Interviewer: The target is a DUF2442 domain-containing protein from Alphaproteobacteria.

Target sequence: MIDVVKVLWVQPAGARRLRVRFSNGREGICDLSEMIGRDTPMLAPLADPGFFARAFVQMGTIAWPNGFDIDAIALHDEMLDAGRLEPALGGT

Starting nanobody, numbered sequentially along the chain: QVQLQESGGGLVQPGGSLRLSCAASGSTSSIYGMGWYRQPPGKQREWVATILRRGGTYYADSVKGRFAISRDNAKNTVYLQMNDLKPEDTAVYYCNALTLSSESWGQGTQVTVSS

Here is the predicted structure of the unmutated complex.
Amino acid sequence: MIDVVKVLWVQPAGARRLRVRFSNGREGICDLSEMIGRDTPMLAPLADPGFFARAFVQMGTIAWPNGFDIDAIALHDEMLDAGRLEPALGGT
Amino acid sequence: QVQLQESGGGLVQPGGSLRLSCAASGSTSSIYGMGWYRQPPGKQREWVATILRRGGTYYADSVKGRFAISRDNAKNTVYLQMNDLKPEDTAVYYCNALTLSSESWGQGTQVTVSS
Repeated sequence: MIDVVKVLWVQPAGARRLRVRFSNGREGICDLSEMIGRDTPMLAPLADPGFFARAFVQMGTIAWPNGFDIDAIALHDEMLDAGRLEPALGGT
Repeated sequence: QVQLQESGGGLVQPGGSLRLSCAASGSTSSIYGMGWYRQPPGKQREWVATILRRGGTYYADSVKGRFAISRDNAKNTVYLQMNDLKPEDTAVYYCNALTLSSESWGQGTQVTVSS
């Protein structure tokens, strides 16, 4: 049995940060500054805070209007390894 | 850590084709994409192509229609099919693996297009 992690919602949490909630109940803030600074043309629009804030959930991923997306598994595992995920609200 | 191993470079005549491979190993679950960059002689490294884990592909204008990037999910391996090669495609080609916080790079493979 394979559990597939999906993004449930995303909110801007700063010019280059997003608050993200996952289907496994975990939530946290990811900092995308390092990614946005890369020399990759499809990422250049994300450096504009107004465009960055237009992130949305599409089919369980985070996507931007220019077509760039980040799959939920990679995002979740990066955030987990960085100690950026908290248990879901509730339960305490 | 992610380790990357490129292969498939070589010497080819103009108009020819080569297929580069890059195998990723180690901690691969955080990789959201893999790509290729190249460094021509005496020039800065430049972006060539990227493939996202969900399958989206992106190309530099200079290679669109000639190069195709693809991925074997089961092997964590990315391929660059290079067709209609031109002398200006001569470069060291580097594979990279992308996470939100870092990039991992291979050691590069030489591609030489010469008549």

Designer: All structures here are computed rather than measured, as is every verdict on whether binding rises, falls or holds.

Interviewer: The first round pairs Y32->K in the binder's CDR1 with L100->I in CDR3. Do they undermine its predicted binding?

Designer: Yes, severely. In the starting design, Y32 lies against the target's M35 and F68 and hydrogen bonds to R38, while L100 nestles among the target's L32, I70, L75 and E78. The variant has no reliable pose. Lysine may suit a greasy patch poorly, but neither substitution can be blamed individually.

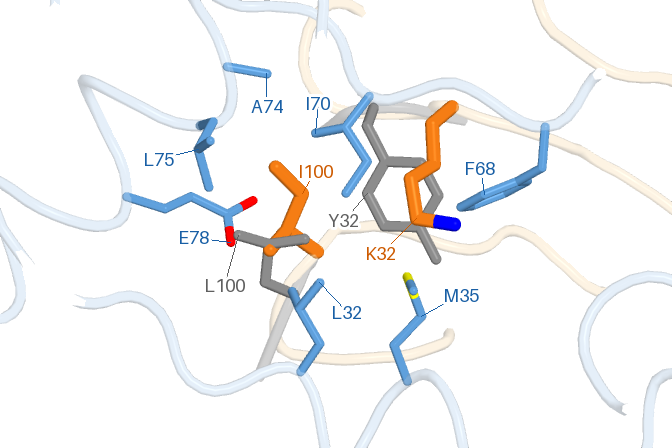
Y32->K and L100->I near target L32, M35, F68 and I70, with old side chains gray, new ones orange and target residues blue. Here and below, any dashes link polar atoms that lie close in one sampled model; the text goes by what most predictions agree on, which may be fewer bonds.

Interviewer: Take R54->S in CDR2 with L100->Q. Is predicted binding stronger or weaker?

Designer: Much weaker. Binder R54 originally rests on target T61 and D71, and this variant cannot be placed with confidence. Serine gives up reach and charge beside an acid, while glutamine brings a polar amide into a largely hydrophobic site. Either could be costly.

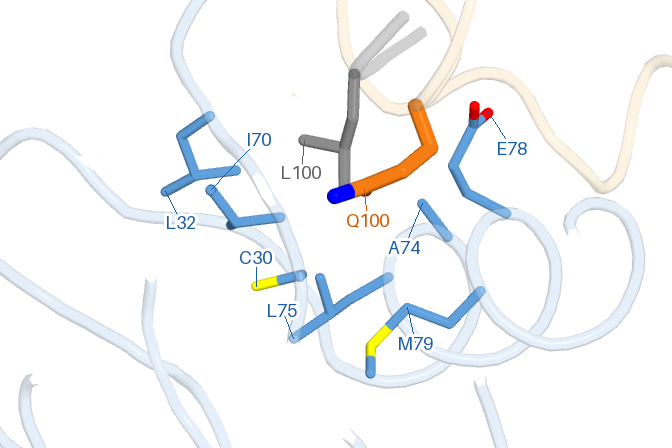
L100->Q laid onto the earlier design's pose, near target L32, I70, L75 and E78.

Interviewer: What is the expected effect of L52->H in CDR2 together with L100->I?

Designer: Plainly diminished binding. Binder L52 normally sits against target F68, and histidine is more polar. The pose is again uncertain, so there are no new contacts to interpret. Isoleucine at 100 appears in two losing pairs, which is suggestive without isolating it.

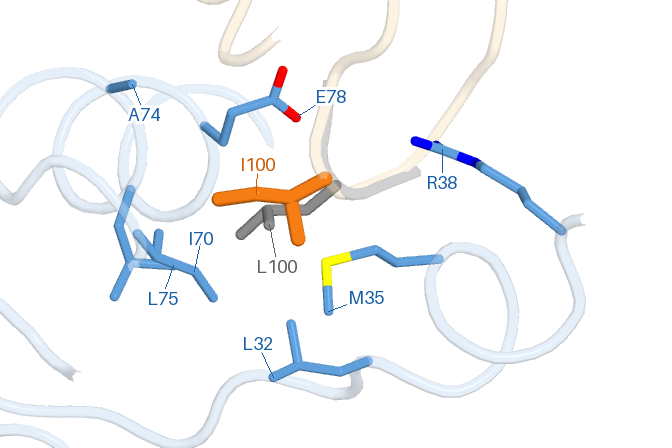
L100->I beside target L32, I70, L75 and E78.

Interviewer: Do Y32->H and L100->R undermine what the incumbent does well?

Designer: Yes, the predicted loss is large, with no dependable pose. Histidine offers target M35 and F68 a smaller, more polar ring, and arginine would bring a long, charged side chain to target L32 and I70. Both are plausible causes. The starting design remains the incumbent.

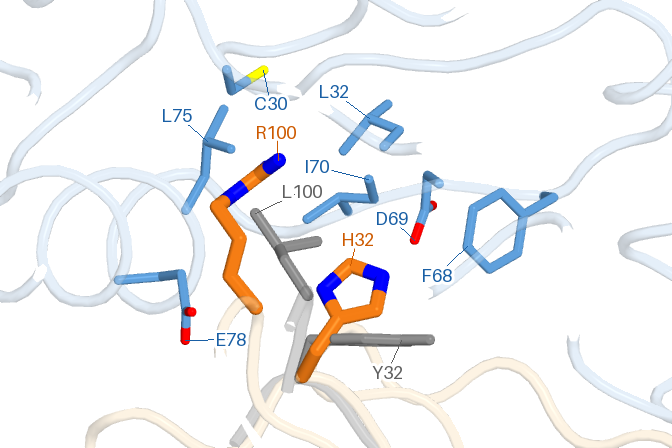
Y32->H and L100->R laid onto the earlier design's pose, near target L32, F68, I70 and E78.

Interviewer: With S30->K in CDR1 and G56->T in CDR2, is modelled binding stronger or weaker?

Designer: Much stronger, and both substitutions carry forward. Binder S30 touches target E78 and hydrogen bonds to its backbone. Lysine instead lies along D77 and E78 and forms a salt bridge with D81, a natural match for this acidic helix. T56 only grazes target G67 and D69, where glycine has no steady contact, and framework Y37 loses its hydrogen bond to the target's D39 backbone. The contacts point to lysine, though this pair alone cannot settle the credit.

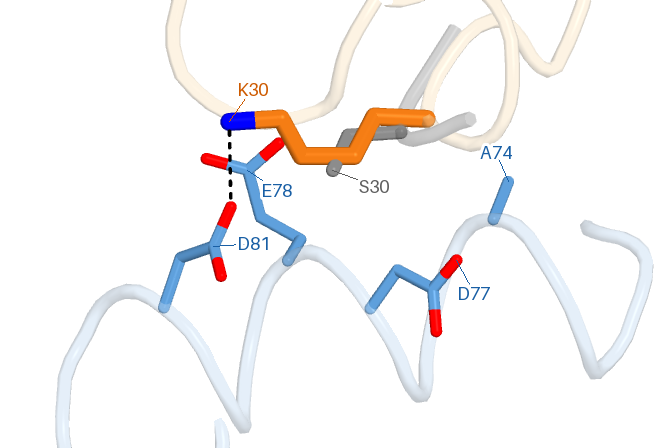
S30->K beside target D77, E78 and D81.

Interviewer: What should we expect from L52->I alone?

Designer: Sharply diminished binding. Leucine's contact with target F68 disappears, and isoleucine merely brushes M42 and D69. Binder W47 also loses target M42, and R54 loses T61, although K30 packs more against D81. The two isomers are similarly hydrophobic, so I infer that shape matters: branching next to the backbone may fit poorly here.

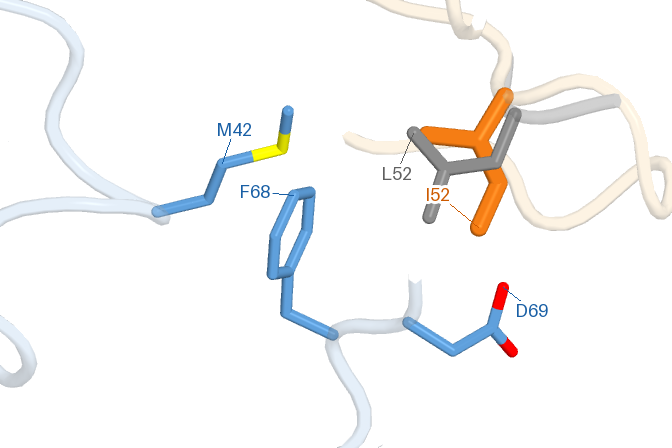
L52->I among target M42, F68 and D69.

Interviewer: Does L52->V with R54->I undermine the incumbent?

Designer: Yes, predicted binding drops steeply. Valine still touches target F68, so that contact alone is not enough. In the incumbent, R54 lies against target T61 and D69; isoleucine keeps only D69 and offers it no positive charge. Binder W47 loses M42, while Y37 regains its bond to D39. Valine's early branching or the missing arginine could be responsible.

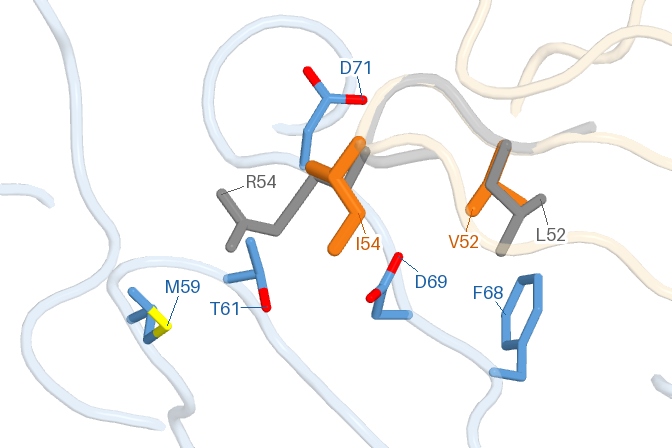
L52->V and R54->I near target T61, F68, D69 and D71.

Interviewer: For K30->A, is the prediction stronger or weaker?

Designer: Far weaker. Alanine keeps a contact with target E78 but loses D77 and the salt bridge to D81, and the return of Y37's bond to D39 does not compensate. With T56 still present, this isolates the lysine's value, which probably comes from its length and charge.

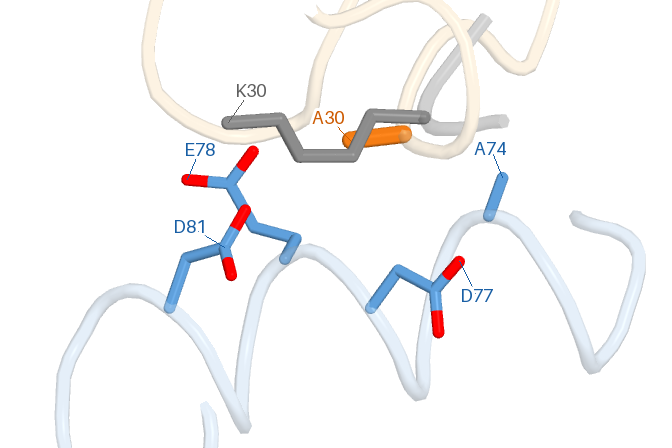
K30->A beside target D77, E78 and D81.

Interviewer: What is the expected effect of L98->V in CDR3?

Designer: It should plainly diminish binding. Leucine and valine both make only glancing contact with target R38, so the contacts do not explain the loss. Leucine might help support the loop's shape, but that is conjecture.

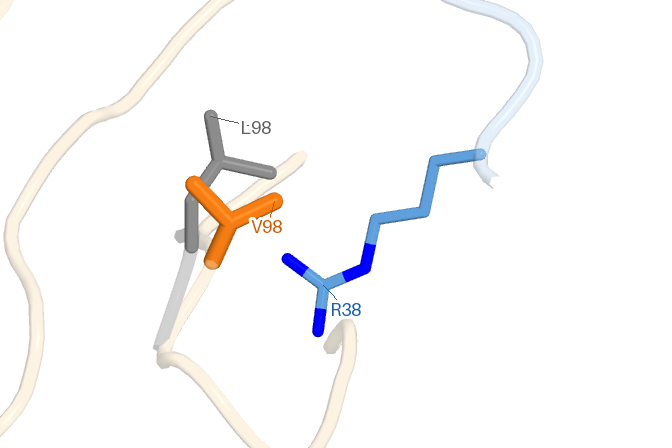
L98->V near target R38.

Interviewer: Does Y58->Q in CDR2 undermine the incumbent's predicted binding?

Designer: No, it keeps pace, and the incumbent stays. Tyrosine rests on target M42 and hydrogen bonds to the F68 backbone. Glutamine also rests on M42 and bonds to that residue's backbone instead. Binder W47 and T50 lose M42, while L52 gains it, Y32 gains I70 and K30 packs against D81. These exchanges seem to cancel.

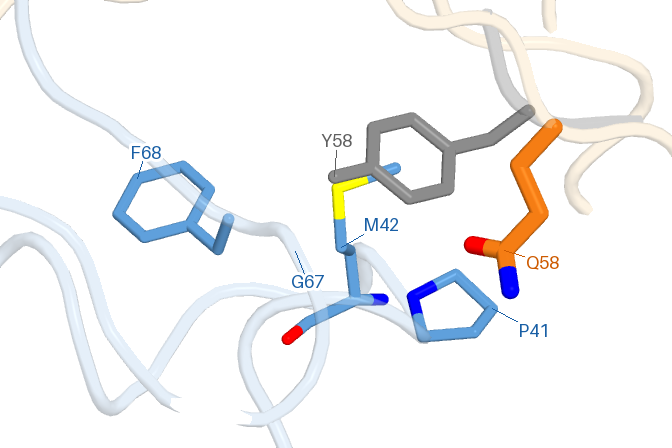
Y58->Q near target P41, M42, G67 and F68.

Interviewer: And Y58->F: stronger or weaker in the model?

Designer: Plainly stronger, so F58 joins the incumbent. Removing the hydroxyl gives up the backbone hydrogen bond, but the ring stays on target M42 and also packs against G67. Binder Y32 gains I70, while W47 loses M42. A polar group here may recover too little through hydrogen bonding to repay shedding its water, which would fit glutamine's result too.

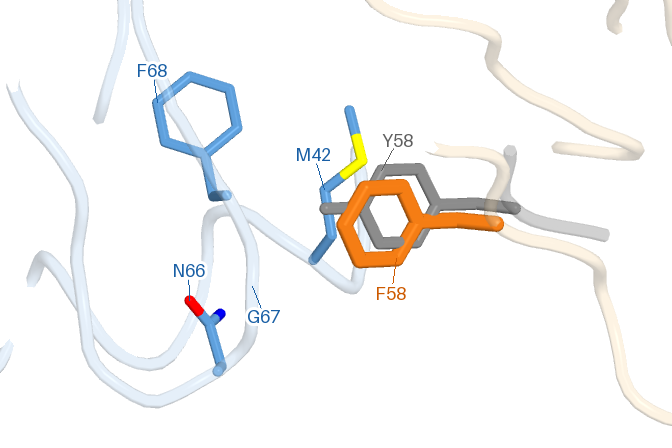
Y58->F near target M42, G67 and F68.

Interviewer: What effect is expected from L100->V?

Designer: Plainly enhanced binding, and it carries forward. Valine gives up target L75 but keeps L32, I70, E78 and the backbone hydrogen bond to R38. Binder W47 also recovers M42. A compact hydrophobic group may let the nanobody seat more comfortably. The earlier isoleucine, glutamine and arginine are all larger, though each came with a second substitution.

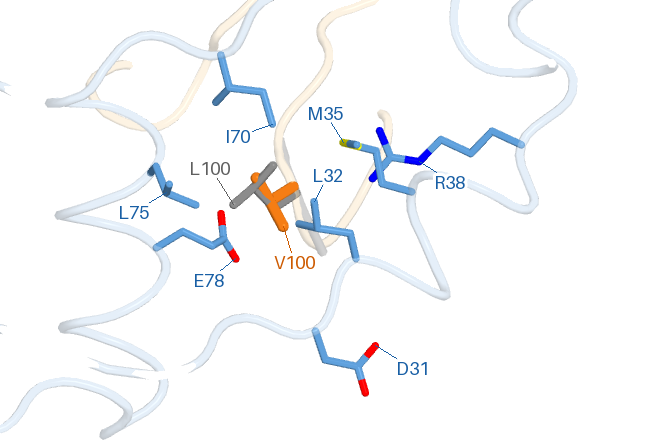
L100->V among target L32, R38, I70, L75 and E78.

Interviewer: Does Y32->F undermine the new incumbent?

Designer: No, it is predicted to keep pace, and tyrosine stays. Phenylalanine preserves the packing against target M35, F68 and I70 while dropping the hydrogen bond to R38. That suggests the ring does most of the work.

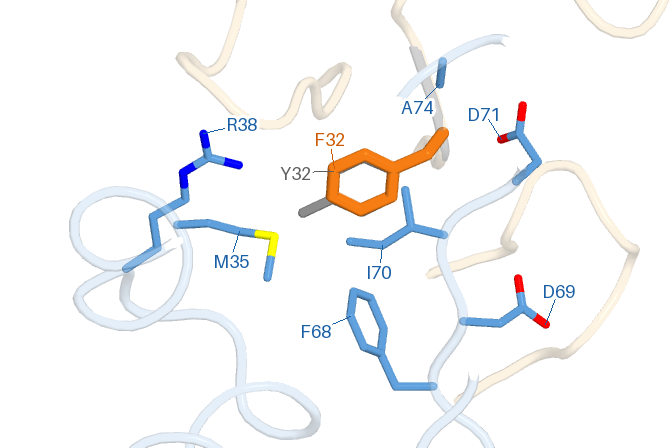
Y32->F near target M35, R38, F68 and I70.

Interviewer: Combine Y32->M with F58->Y. Is computed binding stronger or weaker?

Designer: Much weaker. Methionine touches target M35, F68 and I70 without bonding to R38, and Y58 keeps M42 and hydrogen bonds to the G67 backbone. Binder V100 slips from target L32 and I70 toward L75, and L52 loses D69, although R54 gains a bond to T61 and K30 packs against D81. Restoring tyrosine reverses an earlier gain, and flexible methionine may brace the site less well than a ring, but their shares cannot be separated.

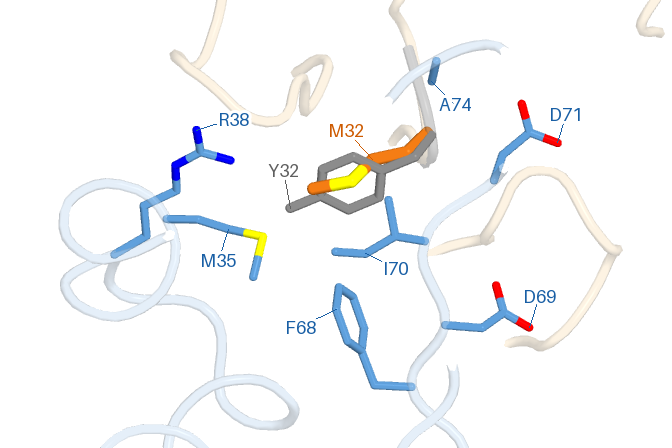
Y32->M near target M35, R38, F68 and I70.

Interviewer: What is the expected effect of T50->V in CDR2?

Designer: Essentially none, so threonine stays. The two side chains are similar in shape and both touch target M42, so the hydroxyl appears dispensable. Binder L52 picks up M42 as W47 loses it, and K30 adds packing against D81.

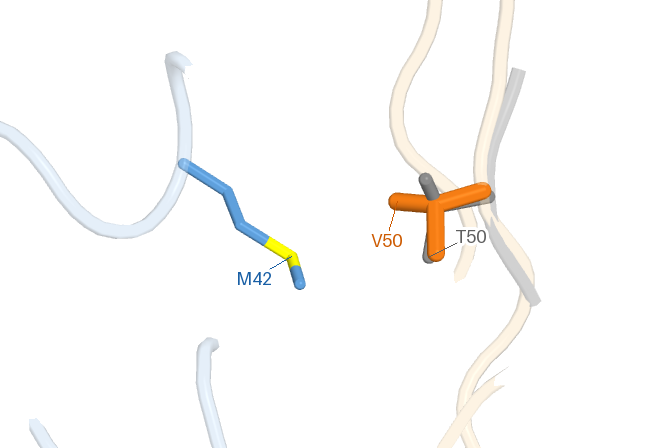
T50->V beside target M42.

Interviewer: Does S101->G in CDR3 undermine predicted binding?

Designer: No, it holds level, and the incumbent is unchanged. Serine hydrogen bonds to target E78, and glycine does so through its backbone, which may be why the side chain is not missed.

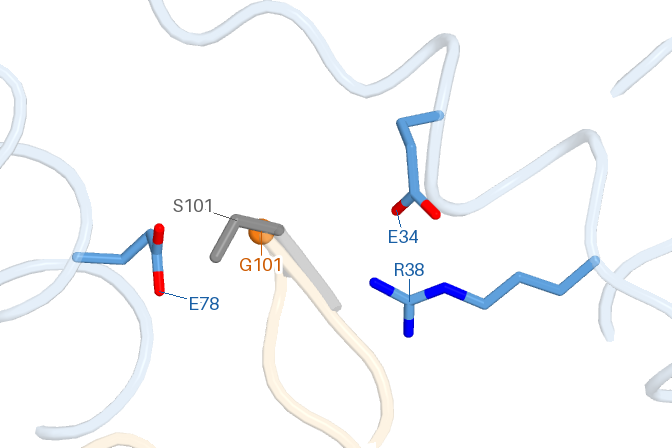
S101->G near target E34, R38 and E78.

Interviewer: With S29->P in CDR1, is predicted binding stronger or weaker?

Designer: Neither; it is about equal, and serine stays. Proline gives up the hydrogen bond to target D77 and only skims I73, A74 and D77. Binder S101 gains a backbone bond to E78, while V100 loses target L32. The bond to D77 seems expendable.

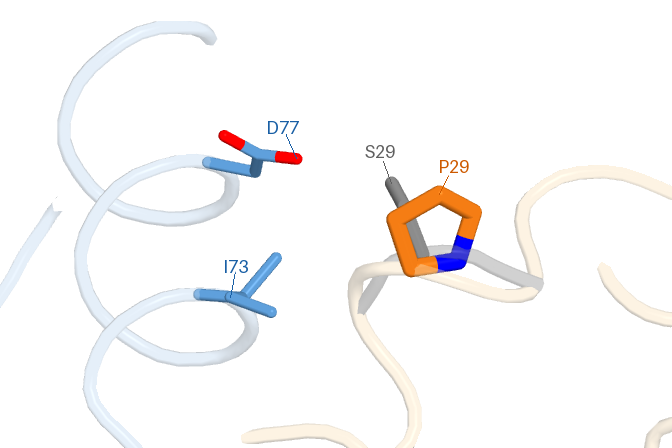
S29->P near target I73 and D77.

Interviewer: Which design comes out best overall?

Designer: The one carrying S30->K, G56->T, Y58->F and L100->V. It is predicted to bind far better than the start, with a confidently modelled interface.

Its sequence is: QVQLQESGGGLVQPGGSLRLSCAASGSTSKIYGMGWYRQPPGKQREWVATILRRGTTFYADSVKGRFAISRDNAKNTVYLQMNDLKPEDTAVYYCNALTVSSESWGQGTQVTVSS

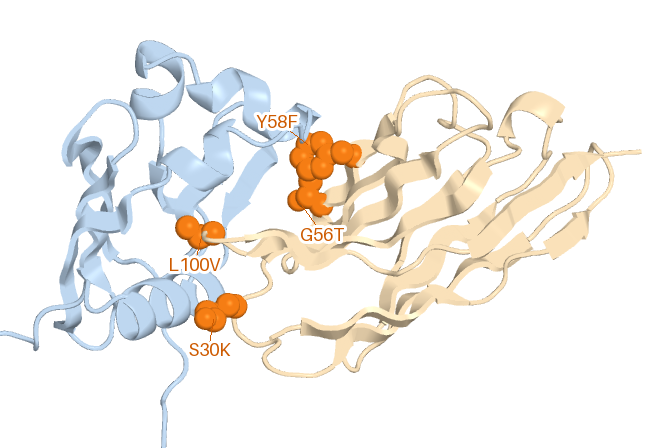
The final complex, with the target pale blue, the binder pale orange and side chains that differ from the start as orange spheres.

Interviewer: What does this target want from a binder?

Designer: The predictions favor hydrophobic side chains of the right shape, flanked by positive charges. Binder position 30 wants lysine reaching along the acidic helix to target D81. Position 32 favors an aromatic ring against target M35, F68 and I70, with the hydroxyl optional. Leucine suits position 52 against F68, phenylalanine suits 58 against M42 and G67, and valine suits 100 against target L32 and I70.

The final model also has binder R53 and R54 forming salt bridges with target D71 and D69, and the CDR3 backbone hydrogen bonding to R38, though no round isolates those contributions. Binder positions 29, 50 and 101 tolerate the alternatives tried.

The predictions argue against trimming lysine 30 to alanine, isoleucine at 52 and valine at 98. Less certainly, since the evidence comes from pairs, they disfavor polar or charged side chains at 100, lysine, histidine or methionine at 32, and giving up the arginine at 54.